# Nanobody mutations against a bacterial GIY-YIG domain-containing protein

Target, a GIY-YIG domain-containing protein: MHYVYVLRSLKTGRYYIGSTEDLTKRLERHNSGKNKSTKIGIPWVLAYKENFPTEQDAYRREMQIKRFKGGAAFKELLK

Starting nanobody, numbered sequentially: DVQLQASGGGSVQAGGSLRLSCVASQNISSFYDMGWYRQVPGSQRERVALIVSSTAFYAGSVEGRFTISRDNAKNSIYLQMNNLKPEDSAVYYCRANDGSDYWGQGTQVTVSS

Computed backbone of the complex, before any changes:
């Protein structure tokens, strides 16, 4: 099982988009400061998740969501 | 359908303590995060405490006085509130997230000077 996820920073209000096989462990890593790119935005909470059978499908979806660039399609995704 | 039941509110004098409880209808290990929020009439709900996996985060106004904890065997989280102040008076809500947000019914905390 592979996940695409969107996190929201409760500190900055910014979003982070990623993919993983273990969402619980990945969220813990972000919130414990082990990821430099997300450390400043702690605490992070899950805003969206989507599961896929393969890593390739999850990566393709992750790139698609990143191409929304926070626009209307991104906001619709988070409803 | 996830249900959260908050309890433990009441009236205390300033300097007193209360312990809030929130019981979930499902195994709390399935939530990515859980926490406590509070609201006074006319204001937005504010985050008081958040637990993500094993890490707790607190609003600055309660840090050092409040402690969030979880008990997986009882499907519960708790908020131990010590050295309570009148400004802590609010309706307290528990929240959990498994990819969707769930909110409990509020429990009133009233702190008199």
């Amino acid at each position: 099982m592979h996940y695409v996820y969107v996190l929201r920073s409760l500190k900055t209000g910014r979003y982070y988009i990623g993919s993983t096989e273990d969402l619980t462990k990945r969220l813990e890593r972000h919130n414990s400061g082990k990821n430099k790119s997300t450390k400043i935005g702690i605490p992070w909470v899950l805003a969206y998740k989507e599961n896929f059978p393969t890593e390739q499908d999850a990566y393709r979806r992750e790139m698609q969501i990143k191409r929304f660039k926070g626009g209307a399609a991104f906001k619709e995704l988070l409803k | 359908d996830v249900q959260l039941q908050a309890s433990g509110g009441g009236s205390v004098q300033a300097g007193g303590s209360l312990r809030l409880s929130c019981v979930a209808s499902q195994n709390i290990s399935s939530f990515y995060d859980m926490g406590w929020y509070r609201q006074v009439p006319g204001s937005q709900r504010e985050r008081v405490a958040l637990i993500v996996s094993s890490t707790a985060f607190y609003a600055g106004s309660v840090e050092g006085r409040f402690t969030i904890s979880r008990d997986n065997a009882k499907n519960s989280i708790y908020l131990q509130m010590n050295n309570l102040k009148p400004e802590d008076s609010a309706v307290y809500y528990c929240r959990a997230n498994d990819g969707s947000d769930y909110w409990g019914q509020g429990t009133q905390v009233t702190v008199s000077s």

All structures and binding outcomes below were predicted by modelling rather than measured.

## Trial 1: D33→L/F57→L

Binder D33 (CDR1) grazed target V45 and L46, while F57 (CDR2) lay against target N31, I42 and P43. With both leucines installed, the binder was predicted to be far inferior to the template, here the starting design. No reliable complex emerged. Losing either the broad aromatic ring or the polar aspartate could have been responsible.

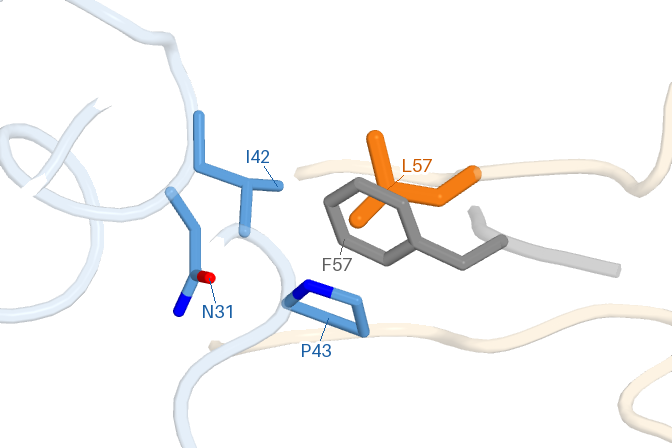
F57→L beside target N31, I42 and P43, with the old side chain gray, the new one orange and target residues blue. Here and below, any dashes link polar atoms that lie close in one sampled model; only those that persist from model to model count as bonds in the text.

## Trial 2: S54→R/D98→N

Binder S54 (CDR2) and D98 (CDR3) only brushed target E28 and K49, respectively. Carrying these mutations, the binder formed a predicted interaction roughly matching the template's, and the template was kept. R54 made a salt bridge with target E28, while N98 remained peripheral. Water may have weakened the new charge pair, or neutralizing D98 near a lysine may have offset it.

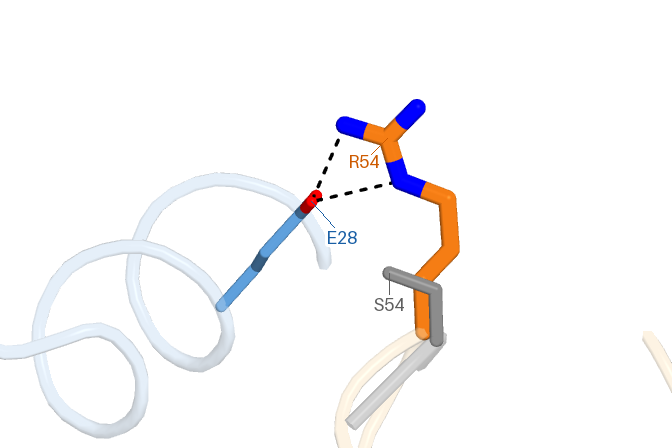
S54→R beside target E28.

## Trial 3: D33→R/S53→R

Binder D33 sat at the edge of target V45 and L46, and S53 (CDR2) rested on target E28. Predicted binding fell sharply, and the pair was discarded. The model found no convincing arrangement. Although arginine could complement the glutamate, long charged side chains may have crowded these positions.

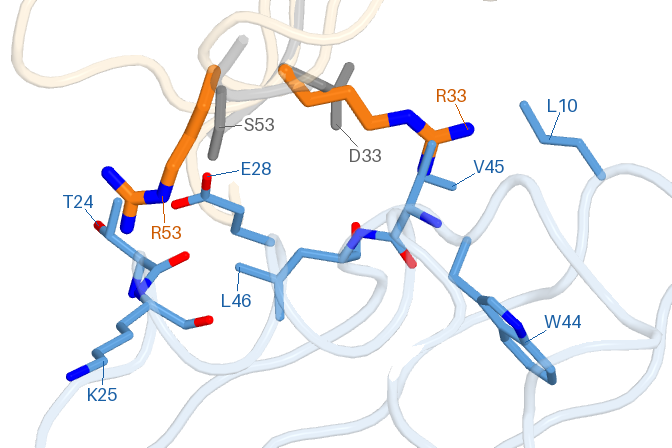
D33→R/S53→R overlaid on the template complex, near target E28, V45 and L46.

## Trial 4: Y32→F/G99→D

Binder Y32 (CDR1) spanned target helix residues L23, T24 and L27 and strand residues L46 and K49. G99 (CDR3) skimmed target L46 and K49. The mutant was predicted to be a much poorer binder and was dropped. Its placement was uncertain, possibly reflecting the missing hydroxyl or the loss of glycine's flexibility.

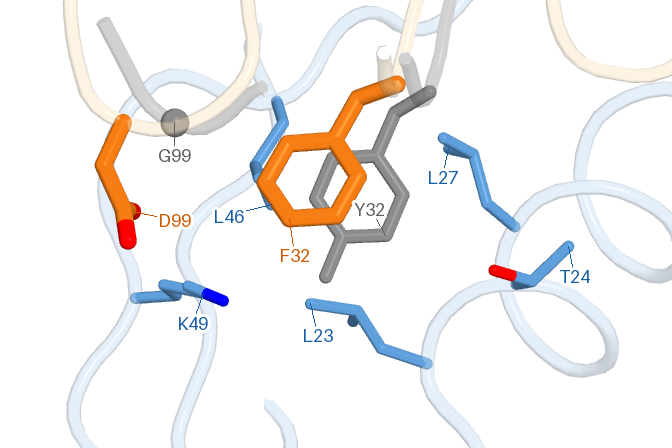
Y32→F/G99→D near target L23, T24, L27, L46 and K49.

## Trial 5: D33→W/V52→L

Binder D33 lay just within reach of target V45 and L46, and V52 (CDR2) contacted target L27 and N31. With these mutations, the modelled interaction was far weaker than the template's, so neither was kept. No dependable binding mode remained. Both side chains grew, suggesting that the added bulk obstructed close approach.

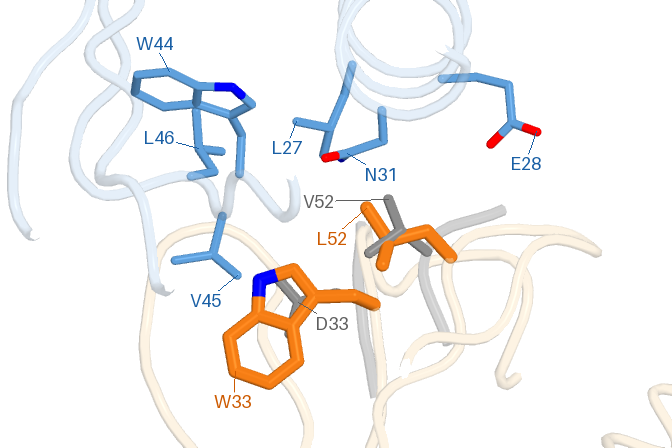
D33→W/V52→L near target L27, N31, V45 and L46.

## Trial 6: D33→N/S53→G

Binder D33 made marginal contact with target V45 and L46, while S53 lay against target E28. Predicted binding dropped steeply, leaving the template unchanged. The complex was poorly defined. Asparagine nearly preserves aspartate's shape, whereas glycine removes the side chain and may have loosened CDR2, but this pair alone could not separate their effects.

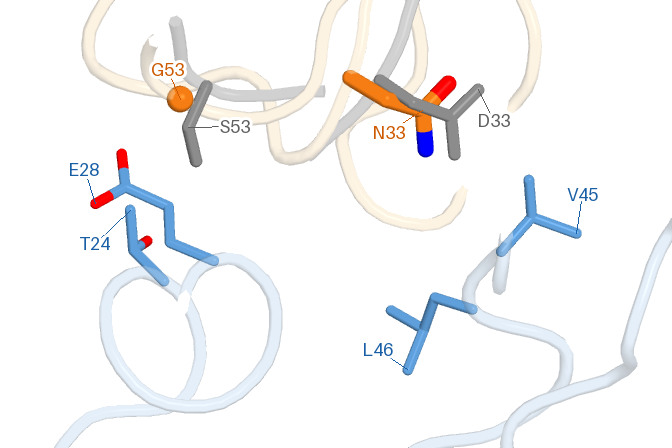
D33→N/S53→G near target T24, E28, V45 and L46.

## Trial 7: Y32→F/N97→V

Binder Y32 bridged the target's helix and strand, and N97 (CDR3) hydrogen-bonded to the backbone of target L46. With both mutations installed, the binder was predicted to be far inferior and was set aside. It could not be placed reliably. Valine's side chain cannot hydrogen-bond, a plausible cost, although Y32→F also featured in trial 4.

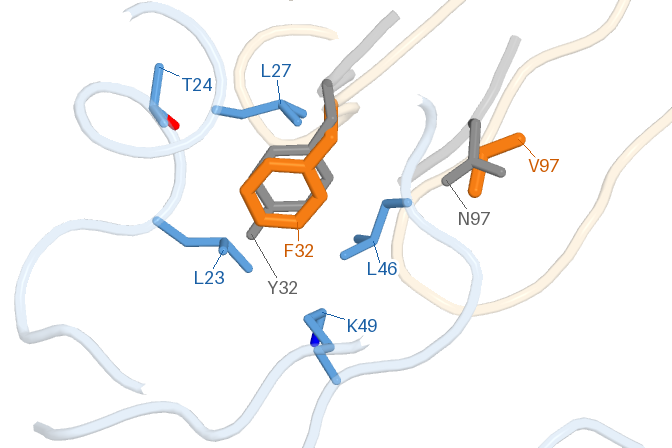
Y32→F/N97→V near target L23, T24, L27, L46 and K49.

## Trial 8: Y32→I/F57→L

Binder Y32 covered a patch including target L23, L27 and L46, while F57 met target N31, I42 and P43. The mutant's predicted interaction was much weaker than the template's, which was retained. No credible complex formed. Smaller aliphatic side chains probably covered these surfaces less well than the rings had.

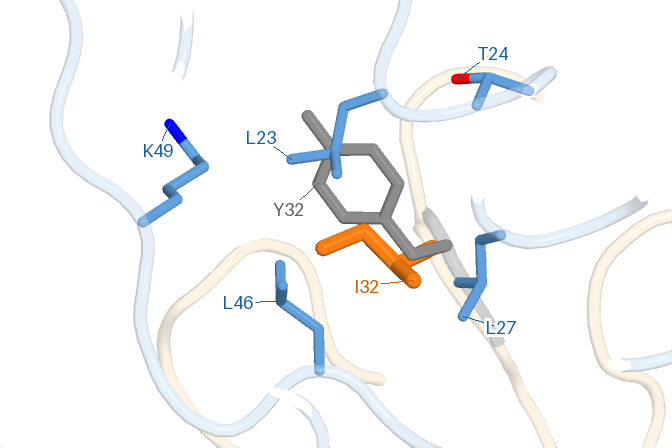
Y32→I overlaid on the template complex, near target L23, L27 and L46.

## Trial 9: V52→D/N97→D

Binder V52 rested on target L27 and N31, and N97 bonded to the backbone of target L46. Computed binding went down greatly, and both mutations were dropped. The binder had no well-defined position. Charge beside a leucine is costly to bury, and aspartate lacks asparagine's side-chain hydrogen-bond donor, so either could have contributed.

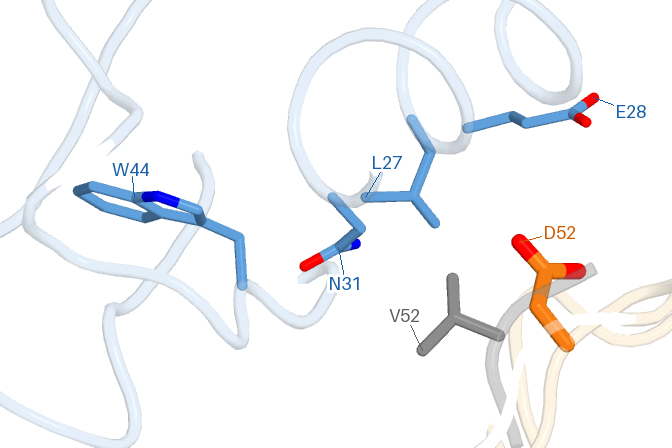
V52→D overlaid on the template complex, near target L27, E28 and N31.

## Trial 10: Y32→R/S53→A

Binder Y32 contacted target L23, T24, L27, L46 and K49, while S53 contacted target E28. With these mutations installed, the binder was predicted to be superior and became the template.

R32 gave up the helix contacts but lay along target L46 and hydrogen-bonded to the backbone of target A47. A53 still met target E28, and binder L50 lost contact with target V45. The new bond may have compensated for the lost ring, or alanine may have fitted the helix better.

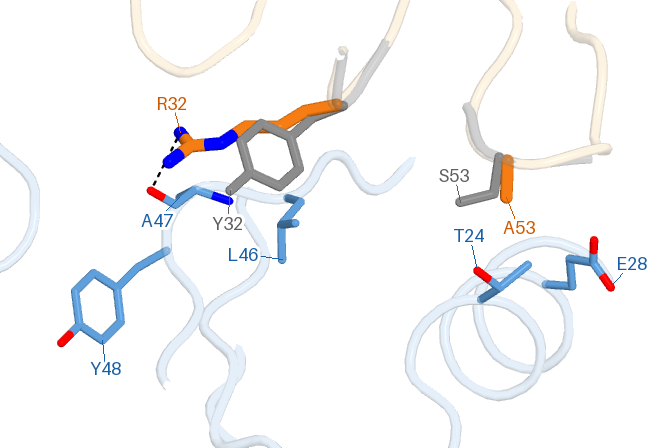
Y32→R/S53→A near target E28, L46 and A47, with the previous binder overlaid on the new complex.

## Trial 11: L50→V/S54→N

In the new template, binder L50 (CDR2) touched target P43, and S54 hydrogen-bonded to target E28. Carrying these mutations, the binder formed a far weaker predicted interaction, and they were abandoned. No trustworthy arrangement was found. The shorter valine may have left a gap, or asparagine may have disturbed the hydrogen bond.

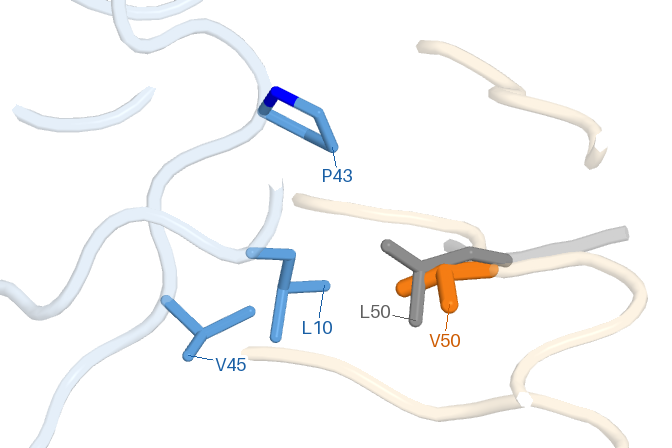
L50→V near target L10, P43 and V45.

## Trial 12: R32→Y/D33→N

Binder R32 contacted target L46 and the A47 backbone, while D33 now lay against target V45. Predicted binding went up, and this variant became the template.

Y32 recovered its original contacts. N33 nestled against target V45 and L46 and hydrogen-bonded to the L46 backbone, as suits a neutral amide beside an exposed strand. Binder A53 gained contact with target L27, while L50 lost target P43. This variant differed from that of trial 6 only in having alanine rather than glycine at binder position 53, implicating glycine in that earlier result.

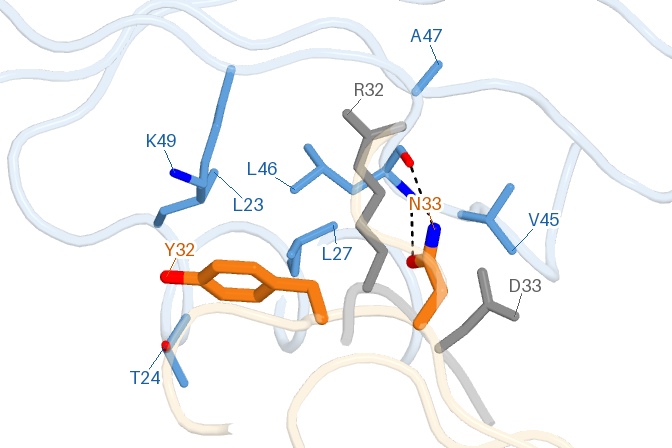
R32→Y/D33→N near target L23, L27, V45, L46 and A47.

## Trial 13: N33→W/N97→F

Binder N33 contacted target V45 and bonded to the L46 backbone, whereas N97 now only grazed target L46. With both aromatics installed, the binder was predicted to be much poorer, so the template stood. The complex was unresolved. Large rings probably crowded the strand and disrupted the hydrogen bond.

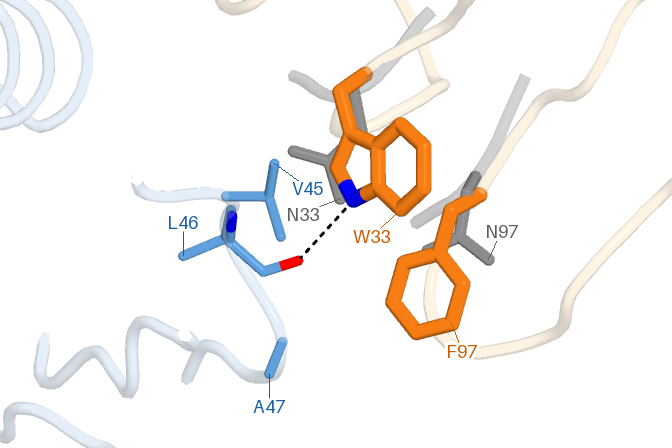
N33→W/N97→F near target V45, L46 and A47.

## Trial 14: N33→Y/T55→R

Binder N33 engaged target V45 and L46, and T55 (CDR2) rested on target N31. The mutant's modelled interaction was far weaker than the template's, and it was not kept.

R55 formed a salt bridge with target E28 and touched target N31 and S32. However, Y33 retained only target V45, losing the backbone bond. Binder Y32 lost target T24 and L27, and V52 lost target V45. These central losses apparently outweighed the salt bridge.

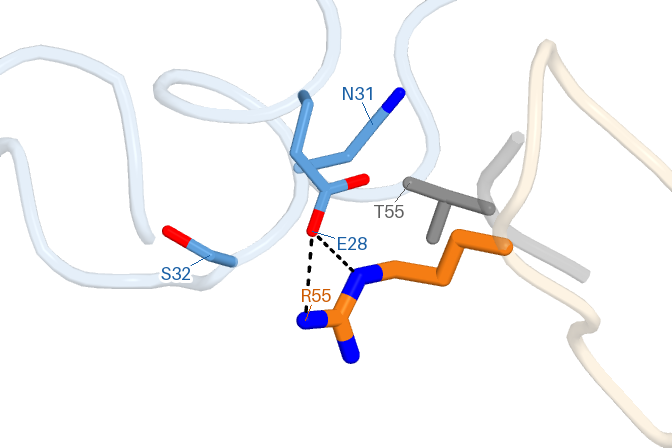
T55→R near target E28, N31 and S32.

## Trial 15: A53→D/F57→T

Binder A53 sat against target T24 and L27, while F57 covered target N31, I42 and P43. Predicted binding declined sharply, and the pair was discarded. The model gave no reliable placement. Aspartate put charge near a leucine and the acidic target E28, and threonine removed the ring; either could have been costly.

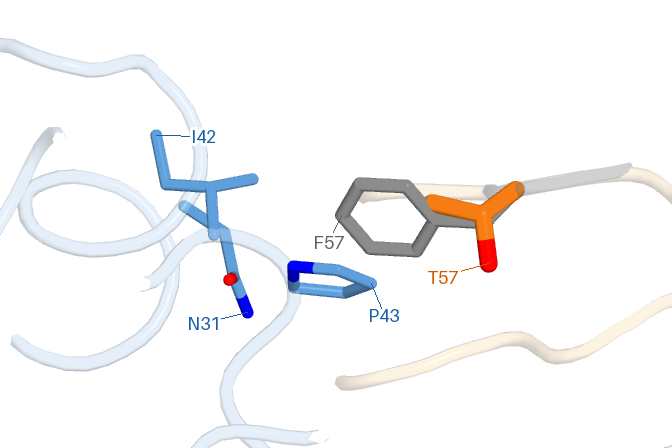
F57→T overlaid on the template complex, near target N31, I42 and P43.

## Trial 16: S30→K/S54→Y

Binder S30 (CDR1) brushed target K49, and S54 hydrogen-bonded to target E28. With these mutations installed, the binder was predicted to be superior and replaced the template.

K30 made no persistent target contact. Y54 exchanged the hydrogen bond for contact with target T24, while binder A53 lost target L27. The ring's coverage of the helix plausibly helped, although an indirect effect of K30 was not excluded.

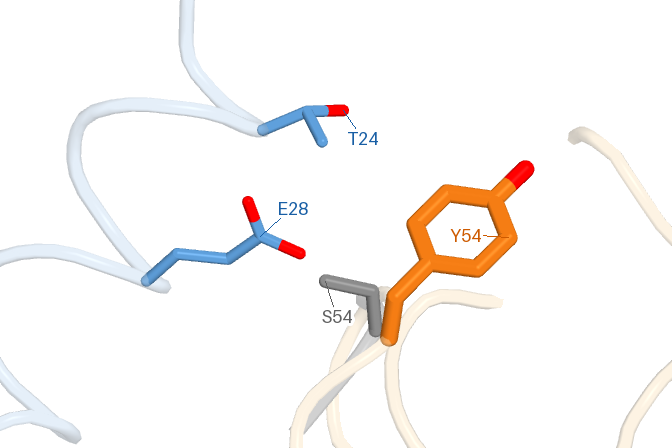
S54→Y near target T24 and E28.

## Final design and target preferences

The best design, from trial 16, carried S30→K/D33→N/S53→A/S54→Y. It was predicted to bind far better than the starting nanobody, with moderate confidence in the modelled interface.

Final sequence: DVQLQASGGGSVQAGGSLRLSCVASQNISKFYNMGWYRQVPGSQRERVALIVAYTAFYAGSVEGRFTISRDNAKNSIYLQMNNLKPEDSAVYYCRANDGSDYWGQGTQVTVSS

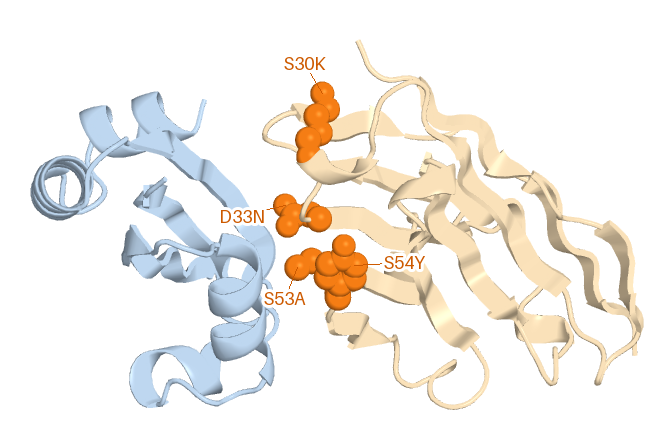
The final complex, with the target pale blue, the binder pale orange and side chains differing from the start as orange spheres.

The predictions favored an interface carried by CDR1 and CDR2. Binder Y32 spanned target L23, T24, L27, L46 and K49, although arginine was also accommodated. Position 33 suited a compact neutral amide that could bond to the target L46 backbone. In CDR2, nonpolar L50 and V52 met target V45, with V52 also reaching target L27. Small alanine was favored at binder position 53, tyrosine at 54 against target T24, threonine at 55 against target N31, and phenylalanine at 57 across target N31, I42 and P43.

Because mutations came in pairs, most individual preferences remained inferences. The predictions argued against bulk at binder position 33, glycine or charge at 53, larger or acidic residues at 52, and removal of the ring at 57. Variants that added a salt bridge to target E28 showed no predicted gain, so close packing and a hydrogen bond to the strand appeared the better priorities.